# Antibody Fv variants against a DUF4440 domain-containing protein

Target, a DUF4440 domain-containing protein: MTTPQDAIAARRKLTNKLIAAKDAARLRPFFDPRITLIAGDGSLLLGAEDVLAAFAGQFADKGFVAYVRTTEDITLDAEGARAAERGRWVGTWKDAAEQSGTYLATWKKVTGQWVIENELFVTLA

Starting Fv, with heavy (HC) and light (LC) chains each numbered sequentially: VH: EVQLVQSGAEVKKPGASVKVSCKASGYTSDDNVYHWVRQAPGQGLEWIGYISPQEGTTTYRRKFQGRVTMTADTSTSTVYMELSSLRSEDTAVYYCARGSDYPLHFAYWGQGTLVTVSS VL: DVQVTQSPSSLSASVGDRVTITCRSSQSIRERPYRGYLSWYLHKPGKAPQLLIYEVSNRFSGVPDRFSGSGSGTDFTLTISSLQPEDFATYYCQQLLSRSATFGQGTKVEIK

Computed backbone of the complex, before any changes:
């Protein structure tokens, strides 16, 4: 049996694989339609369409290799319907120094499956 | 592509139980949730509940609580729905359904299983 | 608990007509609204339901562009811009929640 924390972490890993494959279309089901995302540079993205467009723009950069997000902690609410995730991220480019930092995310359960509701990324290096 | 193949039609008497199977095949992600939906003659679609085989959890619509049991056999990629204490109004086509890579919608449906409850 | 109500219950139209079906989705105070998880399905006798629109306005793969969805708040619409003979069917909207899914009662579209 898989715990909710394991299920969320597995979905995070799936998003890493899709980002590395530069498959923006397949990322859509992981995002709440009204997701709020603050990128590492402070940019605010509202809604899944804006988030996917930002990924597609990043994927068009020939030097871009991947973002890898690594889960460090997941806490559930009392009903098991929402969760808070904390983690670290690394961004890699062919001809540039890596970027890295931390992130916070909230998840919610939709008919038994977890989607990302909000994300906050902070660039630290 | 995911294909869902259900067990065959059943005829049952009132008070009996029925167990319908739904076998998944094809490429899919690890964390699938399977829903059960029925349609009685002349009626609309009615959601019954879901099972999350990976989490080992189930949720049933309140109307069916106490009469329905959903189980999974992950080694065979098969989910089951058992409905007990059958009555004539349980006569319906029963469907299993799931999303594509993700459960935001019911993209894939089984062919349906007719359950007839008659004396 | 969520209530999902479709309008009309049935309609008759000719090939080529523009058809609009509405769906009102309201939710009990106990659960947060999941308004972005509103889908539309087509169902023909003897066949399994078919997904048309998910997340309010996105066409599922292979769905013709004559089908479109829109809406906000609690009110949503499915529009068929030019009805075709194969569009004769019953249409359902569906609202997802954290631990449940609810279908509307259906709208039967009959061709004159």
């Amino acid at each position: 049996m898989t715990t909710p924390q394991d299920a969320i972490a597995a979905r995070r890993k799936l998003t890493n694989k899709l980002i590395a494959a530069k498959d923006a279309a397949r990322l859509r089901p992981f995002f709440d339609p009204r997701i709020t995302l603050i990128a590492g540079d402070g940019s605010l993205l509202l809604g899944a369409e804006d988030v996917l467009a930002a990924f597609a723009g990043q994927f068009a950069d020939k030097g871009f290799v991947a973002y890898v997000r690594t889960t460090e902690d997941i806490t559930l609410d009392a009903e098991g319907a929402r969760a808070a995730e904390r983690g670290r991220w690394v961004g890699t480019w062919k001809d540039a120094a890596e970027q890295s930092g931390t992130y916070l995310a909230t998840w919610k359960k939709v008919t038994g499956q977890w989607v990302i509701e909000n994300e906050l990324f902070v660039t630290l290096a | 592509e995911v294909q869902l193949v259900q067990s065959g039609a059943e005829v049952k008497k009132p008070g009996a139980s029925v167990k319908v199977s739904c076998k998944a095949s094809g490429y899919t992600s690890d964390d699938n949730v399977y829903h059960w939906v029925r349609q009685a003659p002349g009626q609309g679609l009615e959601w019954i509940g879901y099972i999350s085989p990976q989490e080992g959890t189930t949720t049933y619509r309140r109307k069916f609580q106490g009469r329905v049991t959903m189980t999974a056999d992950t080694s065979t990629s098969t989910v089951y729905m058992e409905l007990s204490s059958l009555r004539s109004e349980d006569t319906a086509v029963y469907y299993c359904a799931r999303g594509s890579d993700y459960p935001l919608h019911f993209a894939y449906w089984g062919q349906g299983t007719l359950v007839t409850v008659s004396s | 608990d969520v209530q999902v109500t479709q309008s009309p219950s049935s309609l008759s139209a000719s090939v080529g007509d523009r058809v609009t079906i509405t769906c009102r989705s309201s939710q009990s105070i106990r659960e947060r609204p999941y308004r972005g998880y509103l889908s539309w399905y087509l169902h023909k006798p003897g066949k399994a339901p078919q997904l048309l629109i998910y997340e309010v306005s996105n066409r599922f793969s292979g769905v013709p562009d004559r089908f479109s969805g829109s809406g906000s708040g609690t009110d949503f619409t499915l529009t068929i811009s030019s009805l075709q003979p194969e569009d004769f069917a019953t249409y359902y909207c569906q609202q997802l929640l954290s631990r449940s899914a609810t279908f509307g009662q259906g709208t039967k579209v009959e061709i004159k």

All structures and binding outcomes described here were computed, not measured.

## Trial 1: HC L104I

HC L104I lowered predicted affinity relative to the starting design, which remained the parent. The leucine in CDR-H3 had rested against target V110. The variant could not be placed reliably, so a poor fit of the β-branched isoleucine was only a possible explanation.

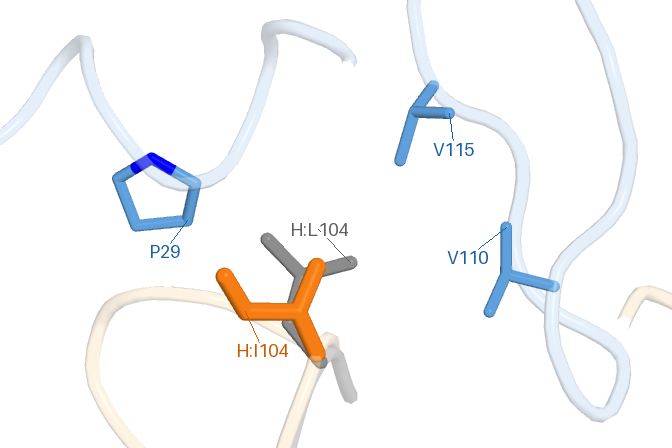
HC L104I overlaid on the parent's pose near target P29, V110 and V115, with the old side chain gray, the new one orange and target residues blue. The close-ups each come from a single predicted structure, whose polar contacts are dashed; the text follows the consensus of the predictions, so the two can differ.

## Trial 2: LC R99Q

LC R99Q left predicted affinity about the same and was not kept. In CDR-L3, arginine had hydrogen-bonded to the target E79 backbone while lying near the like charge of target K109. Glutamine only grazed target G80 and T111, and LC S98 lost its backbone bond to target G112. Relief of repulsion may have offset the lost bonds.

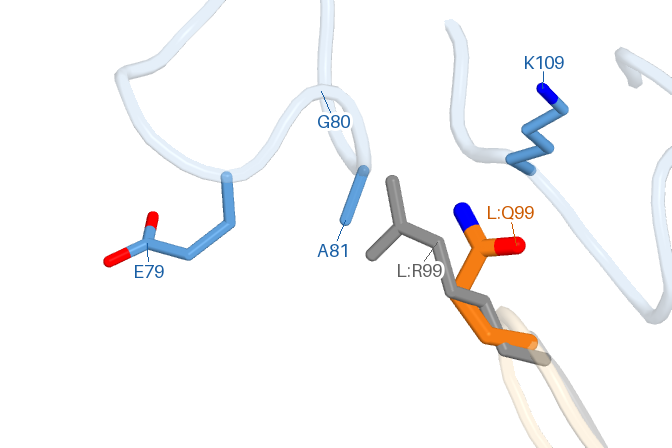
LC R99Q beside target E79, G80, A81 and K109.

## Trial 3: HC H35L

Predicted affinity was far lower with HC H35L, and the parent stayed. The CDR-H1 histidine had packed against target T111. No dependable pose emerged for leucine, which may have been a poor substitute for a flat, polar ring beside threonine.

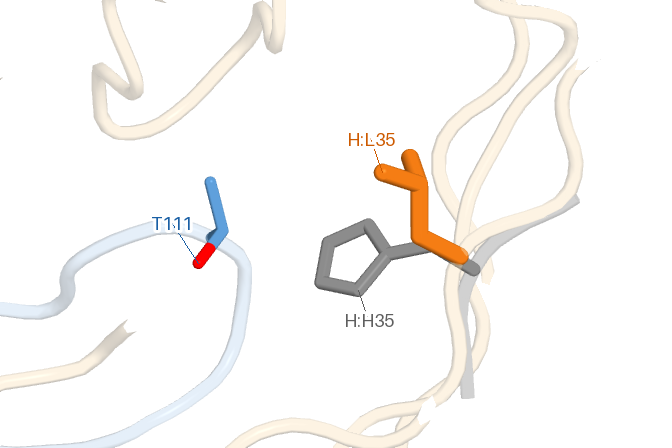
HC H35L overlaid on the parent's pose at target T111.

## Trial 4: LC R99G

LC R99G gave lower predicted affinity and was dropped. It removed the arginine that had bonded to the target E79 backbone, and the resulting pose was uncertain. Since glutamine had been tolerated without that bond, added loop flexibility seemed a likelier cause.

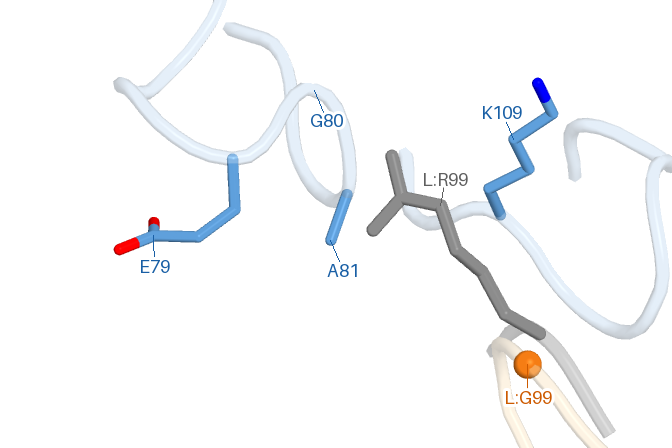
LC R99G near target E79, G80, A81 and K109.

## Trial 5: HC Q54F/LC N58R

HC Q54F/LC N58R had higher predicted affinity and became the parent. In CDR-H2, phenylalanine retained packing and a backbone hydrogen bond with target T2 and reached target A7 and A10, small helical residues suited to a nonpolar ring. HC E55 also gained contact with target A7, and HC Y50 bonded to the target G112 backbone.

In CDR-L2, asparagine had only brushed target R28. Arginine lay against it, despite their like charges, and formed a salt bridge with target E49. This trial alone could not divide the credit.

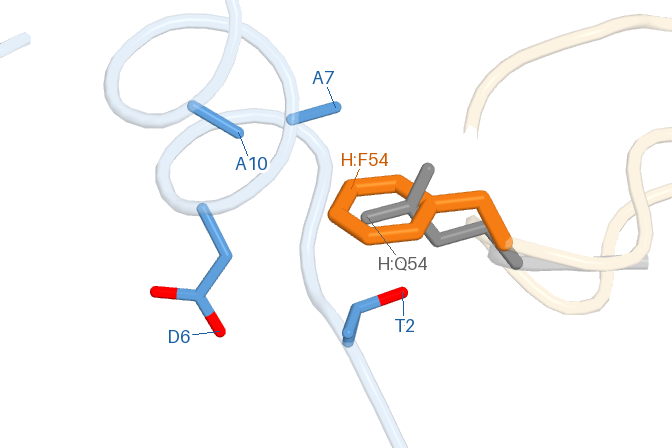
HC Q54F beside target T2, D6, A7 and A10.

## Trial 6: LC G36D

With LC G36D, predicted affinity was far higher, and the edit was carried forward. The CDR-L1 glycine had scarcely touched target P33, whereas aspartate packed against target R34 and formed a salt bridge with it. LC R35 also met target R34, and LC P33 gained a backbone hydrogen bond to target K108. The new charge pair probably helped seat the surrounding loop.

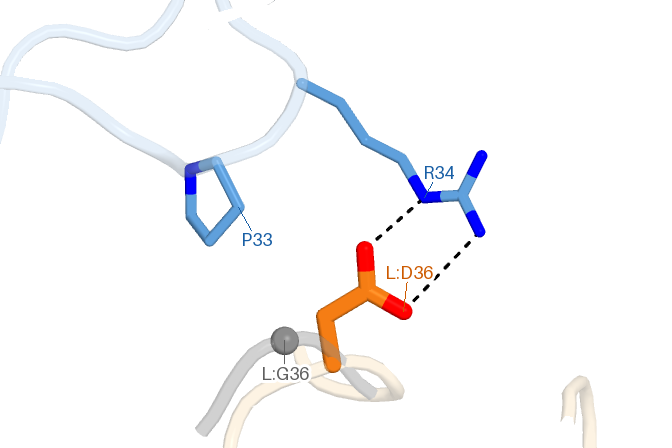
LC G36D beside target P33 and R34.

## Trial 7: LC Y34K

LC Y34K made predicted affinity far lower and was discarded. The CDR-L1 tyrosine had covered target K108 and V110 and bonded to the target K109 backbone; lysine kept only the V110 contact. Hydrogen bonds from HC Y50 and LC P33 disappeared, and LC D36 came near the like-charged target D32. A flexible cation apparently could not replace a ring beside two target lysines.

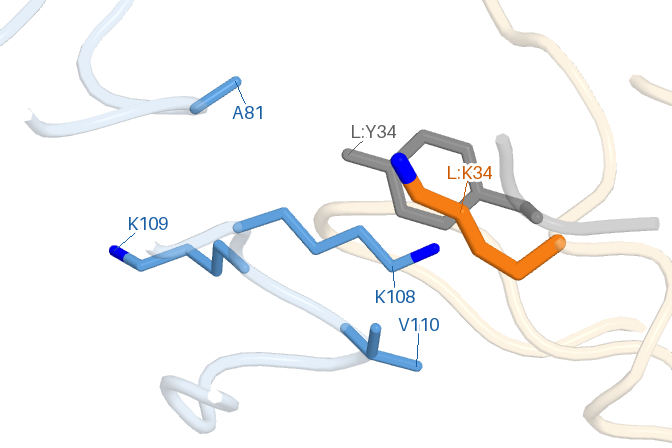
LC Y34K among target A81, K108, K109 and V110.

## Trial 8: LC S98V

Predicted affinity was essentially unchanged by LC S98V, so the parent stood. The CDR-L3 serine had bonded to the backbone of target K109, T111 and G112. Valine kept only the T111 bond but packed against target A81, while LC R99 gained a bond to the target G80 backbone. These gains and losses plausibly cancelled.

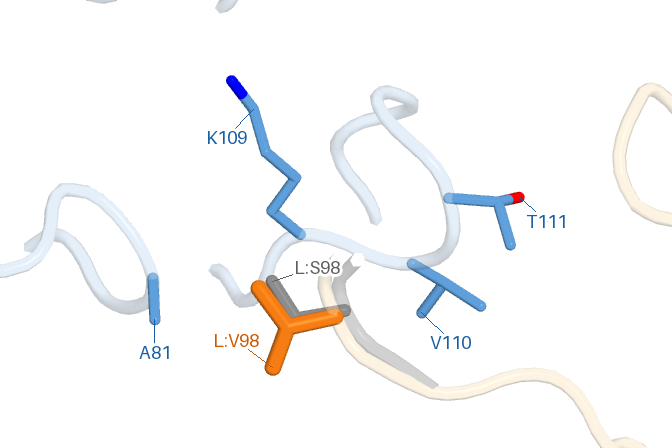
LC S98V near target A81, K109, V110 and T111.

## Trial 9: HC Y102E/P103T

HC Y102E/P103T yielded higher predicted affinity, and both CDR-H3 edits entered the parent. Tyrosine had packed against target P29 and proline against target Q113. Glutamate only skimmed target R28 and P29, and threonine only P29. Elsewhere, HC D101 gained packing with target R26 and HC E55 with target P4, while HC Y50 lost its bond to target G112. The edited residues' own contacts did not explain the gain, which may have come from the loop settling differently.

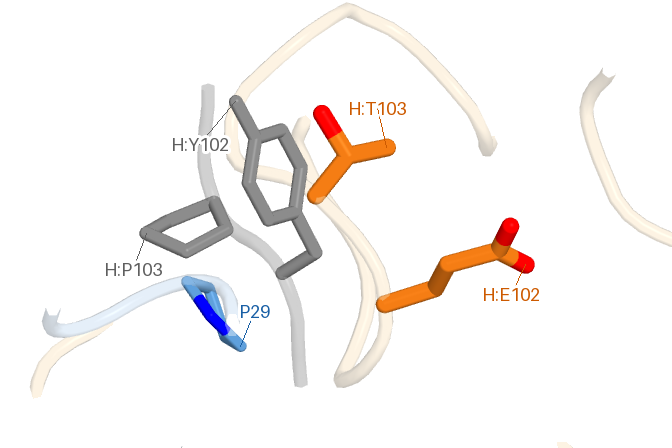
HC Y102E/P103T near target P29, with the old binder overlaid on the new pose.

## Trial 10: HC S52R/LC L96I

HC S52R/LC L96I had far lower predicted affinity and was set aside. The CDR-H2 serine had lightly touched target G112, and the CDR-L3 leucine had packed against target V110 and T111. Crowding by arginine or altered branching at isoleucine could have been responsible, but the edits were not separated and the pose was unreliable.

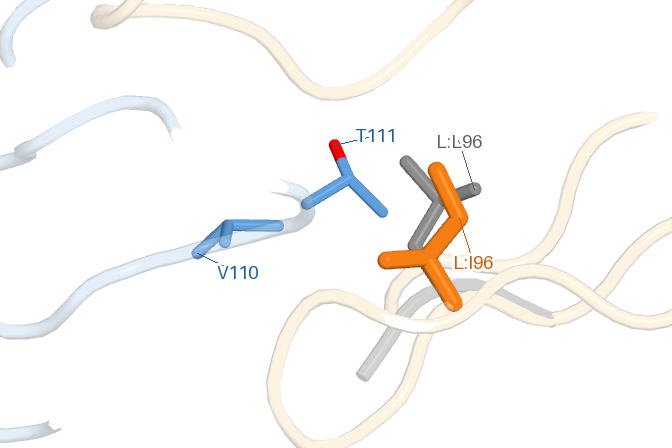
LC L96I overlaid on the parent's pose at target V110 and T111.

## Trial 11: LC S98Y/A101Y

For LC S98Y/A101Y, predicted affinity was far lower, and neither edit was kept. LC Y98 traded serine's three hydrogen bonds for packing against target A81, while LC Y101 pressed on target T111, which alanine had barely reached. HC H35 gained a bond to the target T111 backbone, but LC L97 lost its own, and LC L96 lost contact with target V110. Two bulky rings probably disturbed the close fit of CDR-L3.

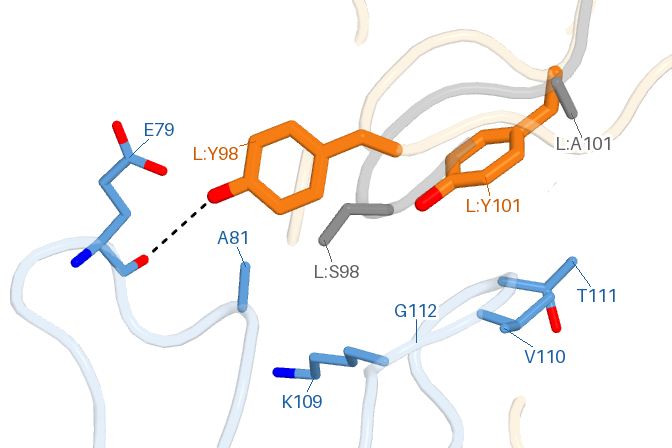
LC S98Y/A101Y near target E79, A81 and K109 through G112.

## Trial 12: HC L104E/LC D36E

HC L104E/LC D36E resulted in far lower predicted affinity, leaving the parent in place. Leucine had packed against target V110 and Q113, and aspartate had paired with target R34. The variant had no trustworthy pose. Burying a charge beside valine may have been costly, although the longer acid at LC 36 could also have contributed.

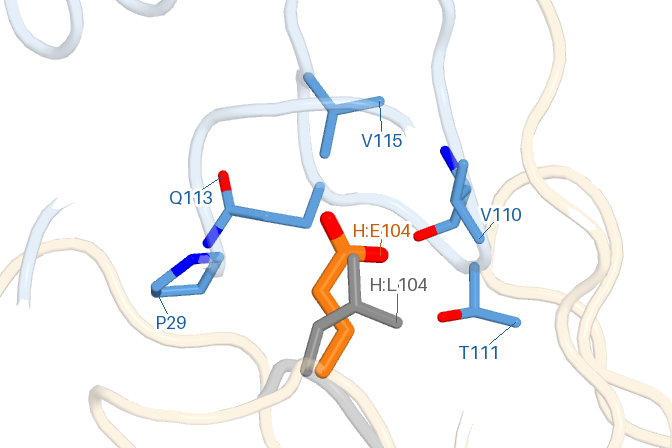
HC L104E overlaid on the parent's pose near target P29, V110, T111, Q113 and V115.

## Trial 13: LC R58N

The reversion LC R58N made little difference to predicted affinity, and the parent kept arginine. Asparagine gave up the salt bridge to target E49 and the packing against target R28, barely reaching either. However, the like-charge pairing vanished, and LC Y54 now lay against target R28. This suggested that HC Q54F had supplied most of the gain in trial 5.

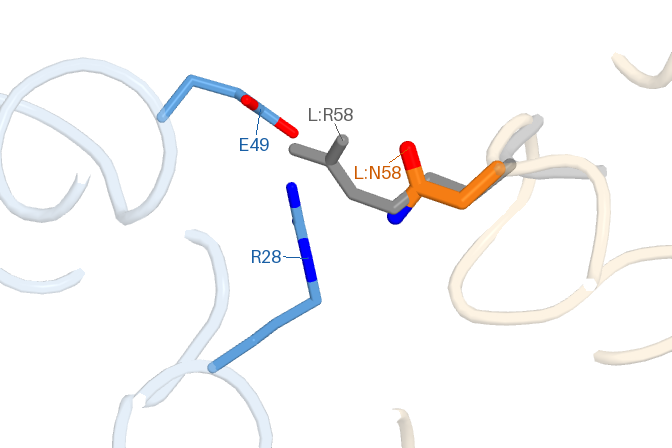
LC R58N beside target R28 and E49.

## Trial 14: LC Y34E/R58V

Predicted affinity was lower with LC Y34E/R58V, which was not adopted. Glutamate made no stable contact where tyrosine had engaged target K108 through V110. Valine only grazed arginine's partners, target R28 and E49, though LC E55 gained a salt bridge with target R28. Trials 7 and 13 pointed to the missing tyrosine as the likelier cause.

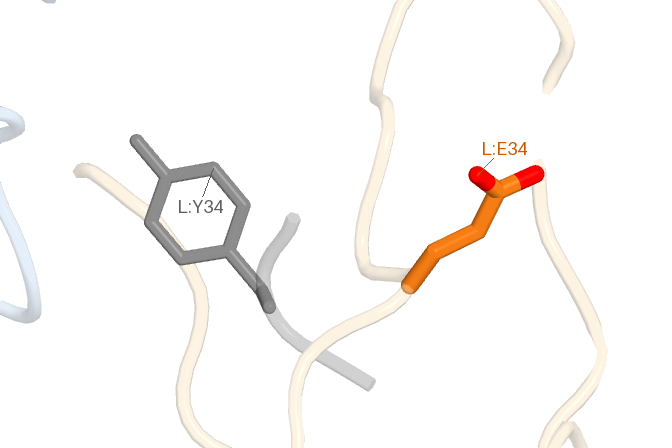
LC Y34E with the old binder overlaid on the new pose and no target residue close enough to draw.

## Trial 15: HC V33Y

HC V33Y was rejected with far lower predicted affinity. The compact CDR-H1 valine had sat against target G112 and Q113. Tyrosine was perhaps too large for that space, but the variant's pose was too uncertain to confirm this.

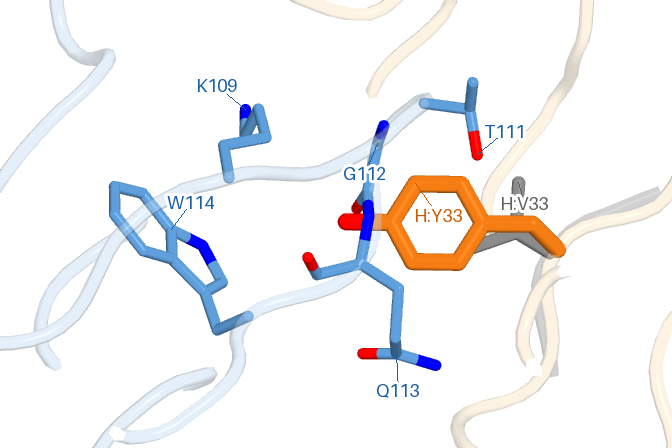
HC V33Y overlaid on the parent's pose near target K109 and T111 through W114.

## Trial 16: HC T103M/LC Y34E

HC T103M/LC Y34E showed far lower predicted affinity and was not retained. Methionine, like threonine, hardly touched target P29. Glutamate formed a salt bridge with target K108 but sat near the acidic target D32 and lacked tyrosine's contacts with target K109 and V110. LC P33 and R35 also lost contacts. The charge pair apparently did not compensate for the ring, although a cost from methionine could not be excluded.

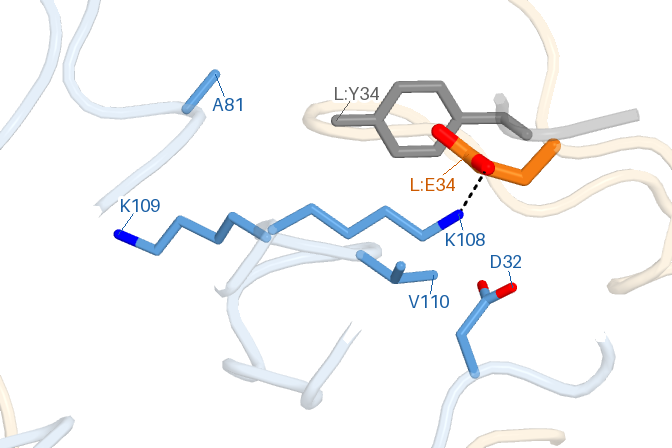
LC Y34E among target D32, A81, K108, K109 and V110.

## What the predictions favored

The best design came from trial 9 and carried HC Q54F/Y102E/P103T and LC G36D/N58R: VH: EVQLVQSGAEVKKPGASVKVSCKASGYTSDDNVYHWVRQAPGQGLEWIGYISPFEGTTTYRRKFQGRVTMTADTSTSTVYMELSSLRSEDTAVYYCARGSDETLHFAYWGQGTLVTVSS VL: DVQVTQSPSSLSASVGDRVTITCRSSQSIRERPYRDYLSWYLHKPGKAPQLLIYEVSRRFSGVPDRFSGSGSGTDFTLTISSLQPEDFATYYCQQLLSRSATFGQGTKVEIK

Its predicted affinity was far higher than that of the starting design, and its interface was modelled with confidence.

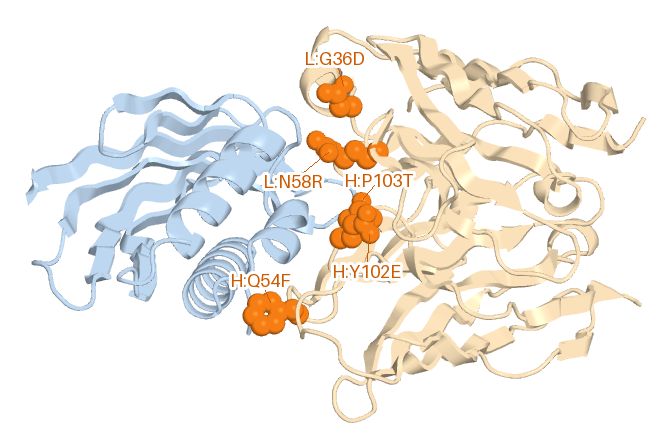
The final complex, with the target pale blue, the binder pale orange and side chains that differ from the start as orange spheres.

The predictions favored a close fit around target K108 through Q113. This came from tyrosine at LC 34, leucines at HC 104 and LC 96, a compact valine at HC 33, histidine at HC 35, and backbone hydrogen bonds from CDR-L3.

Around that core, they favored aspartate at LC 36 opposite target R34, the clearest single gain, and probably phenylalanine at HC 54 against target A7 and A10. HC E102 and T103 were supported only as a pair. LC 58 accepted arginine or asparagine, LC 98 serine or valine, and LC 99 arginine or glutamine.

The predictions argued against either charge at LC 34, a bulky ring at HC 33, leucine at HC 35, glycine at LC 99, paired tyrosines at LC 98 and 101, and even a conservative replacement of HC L104.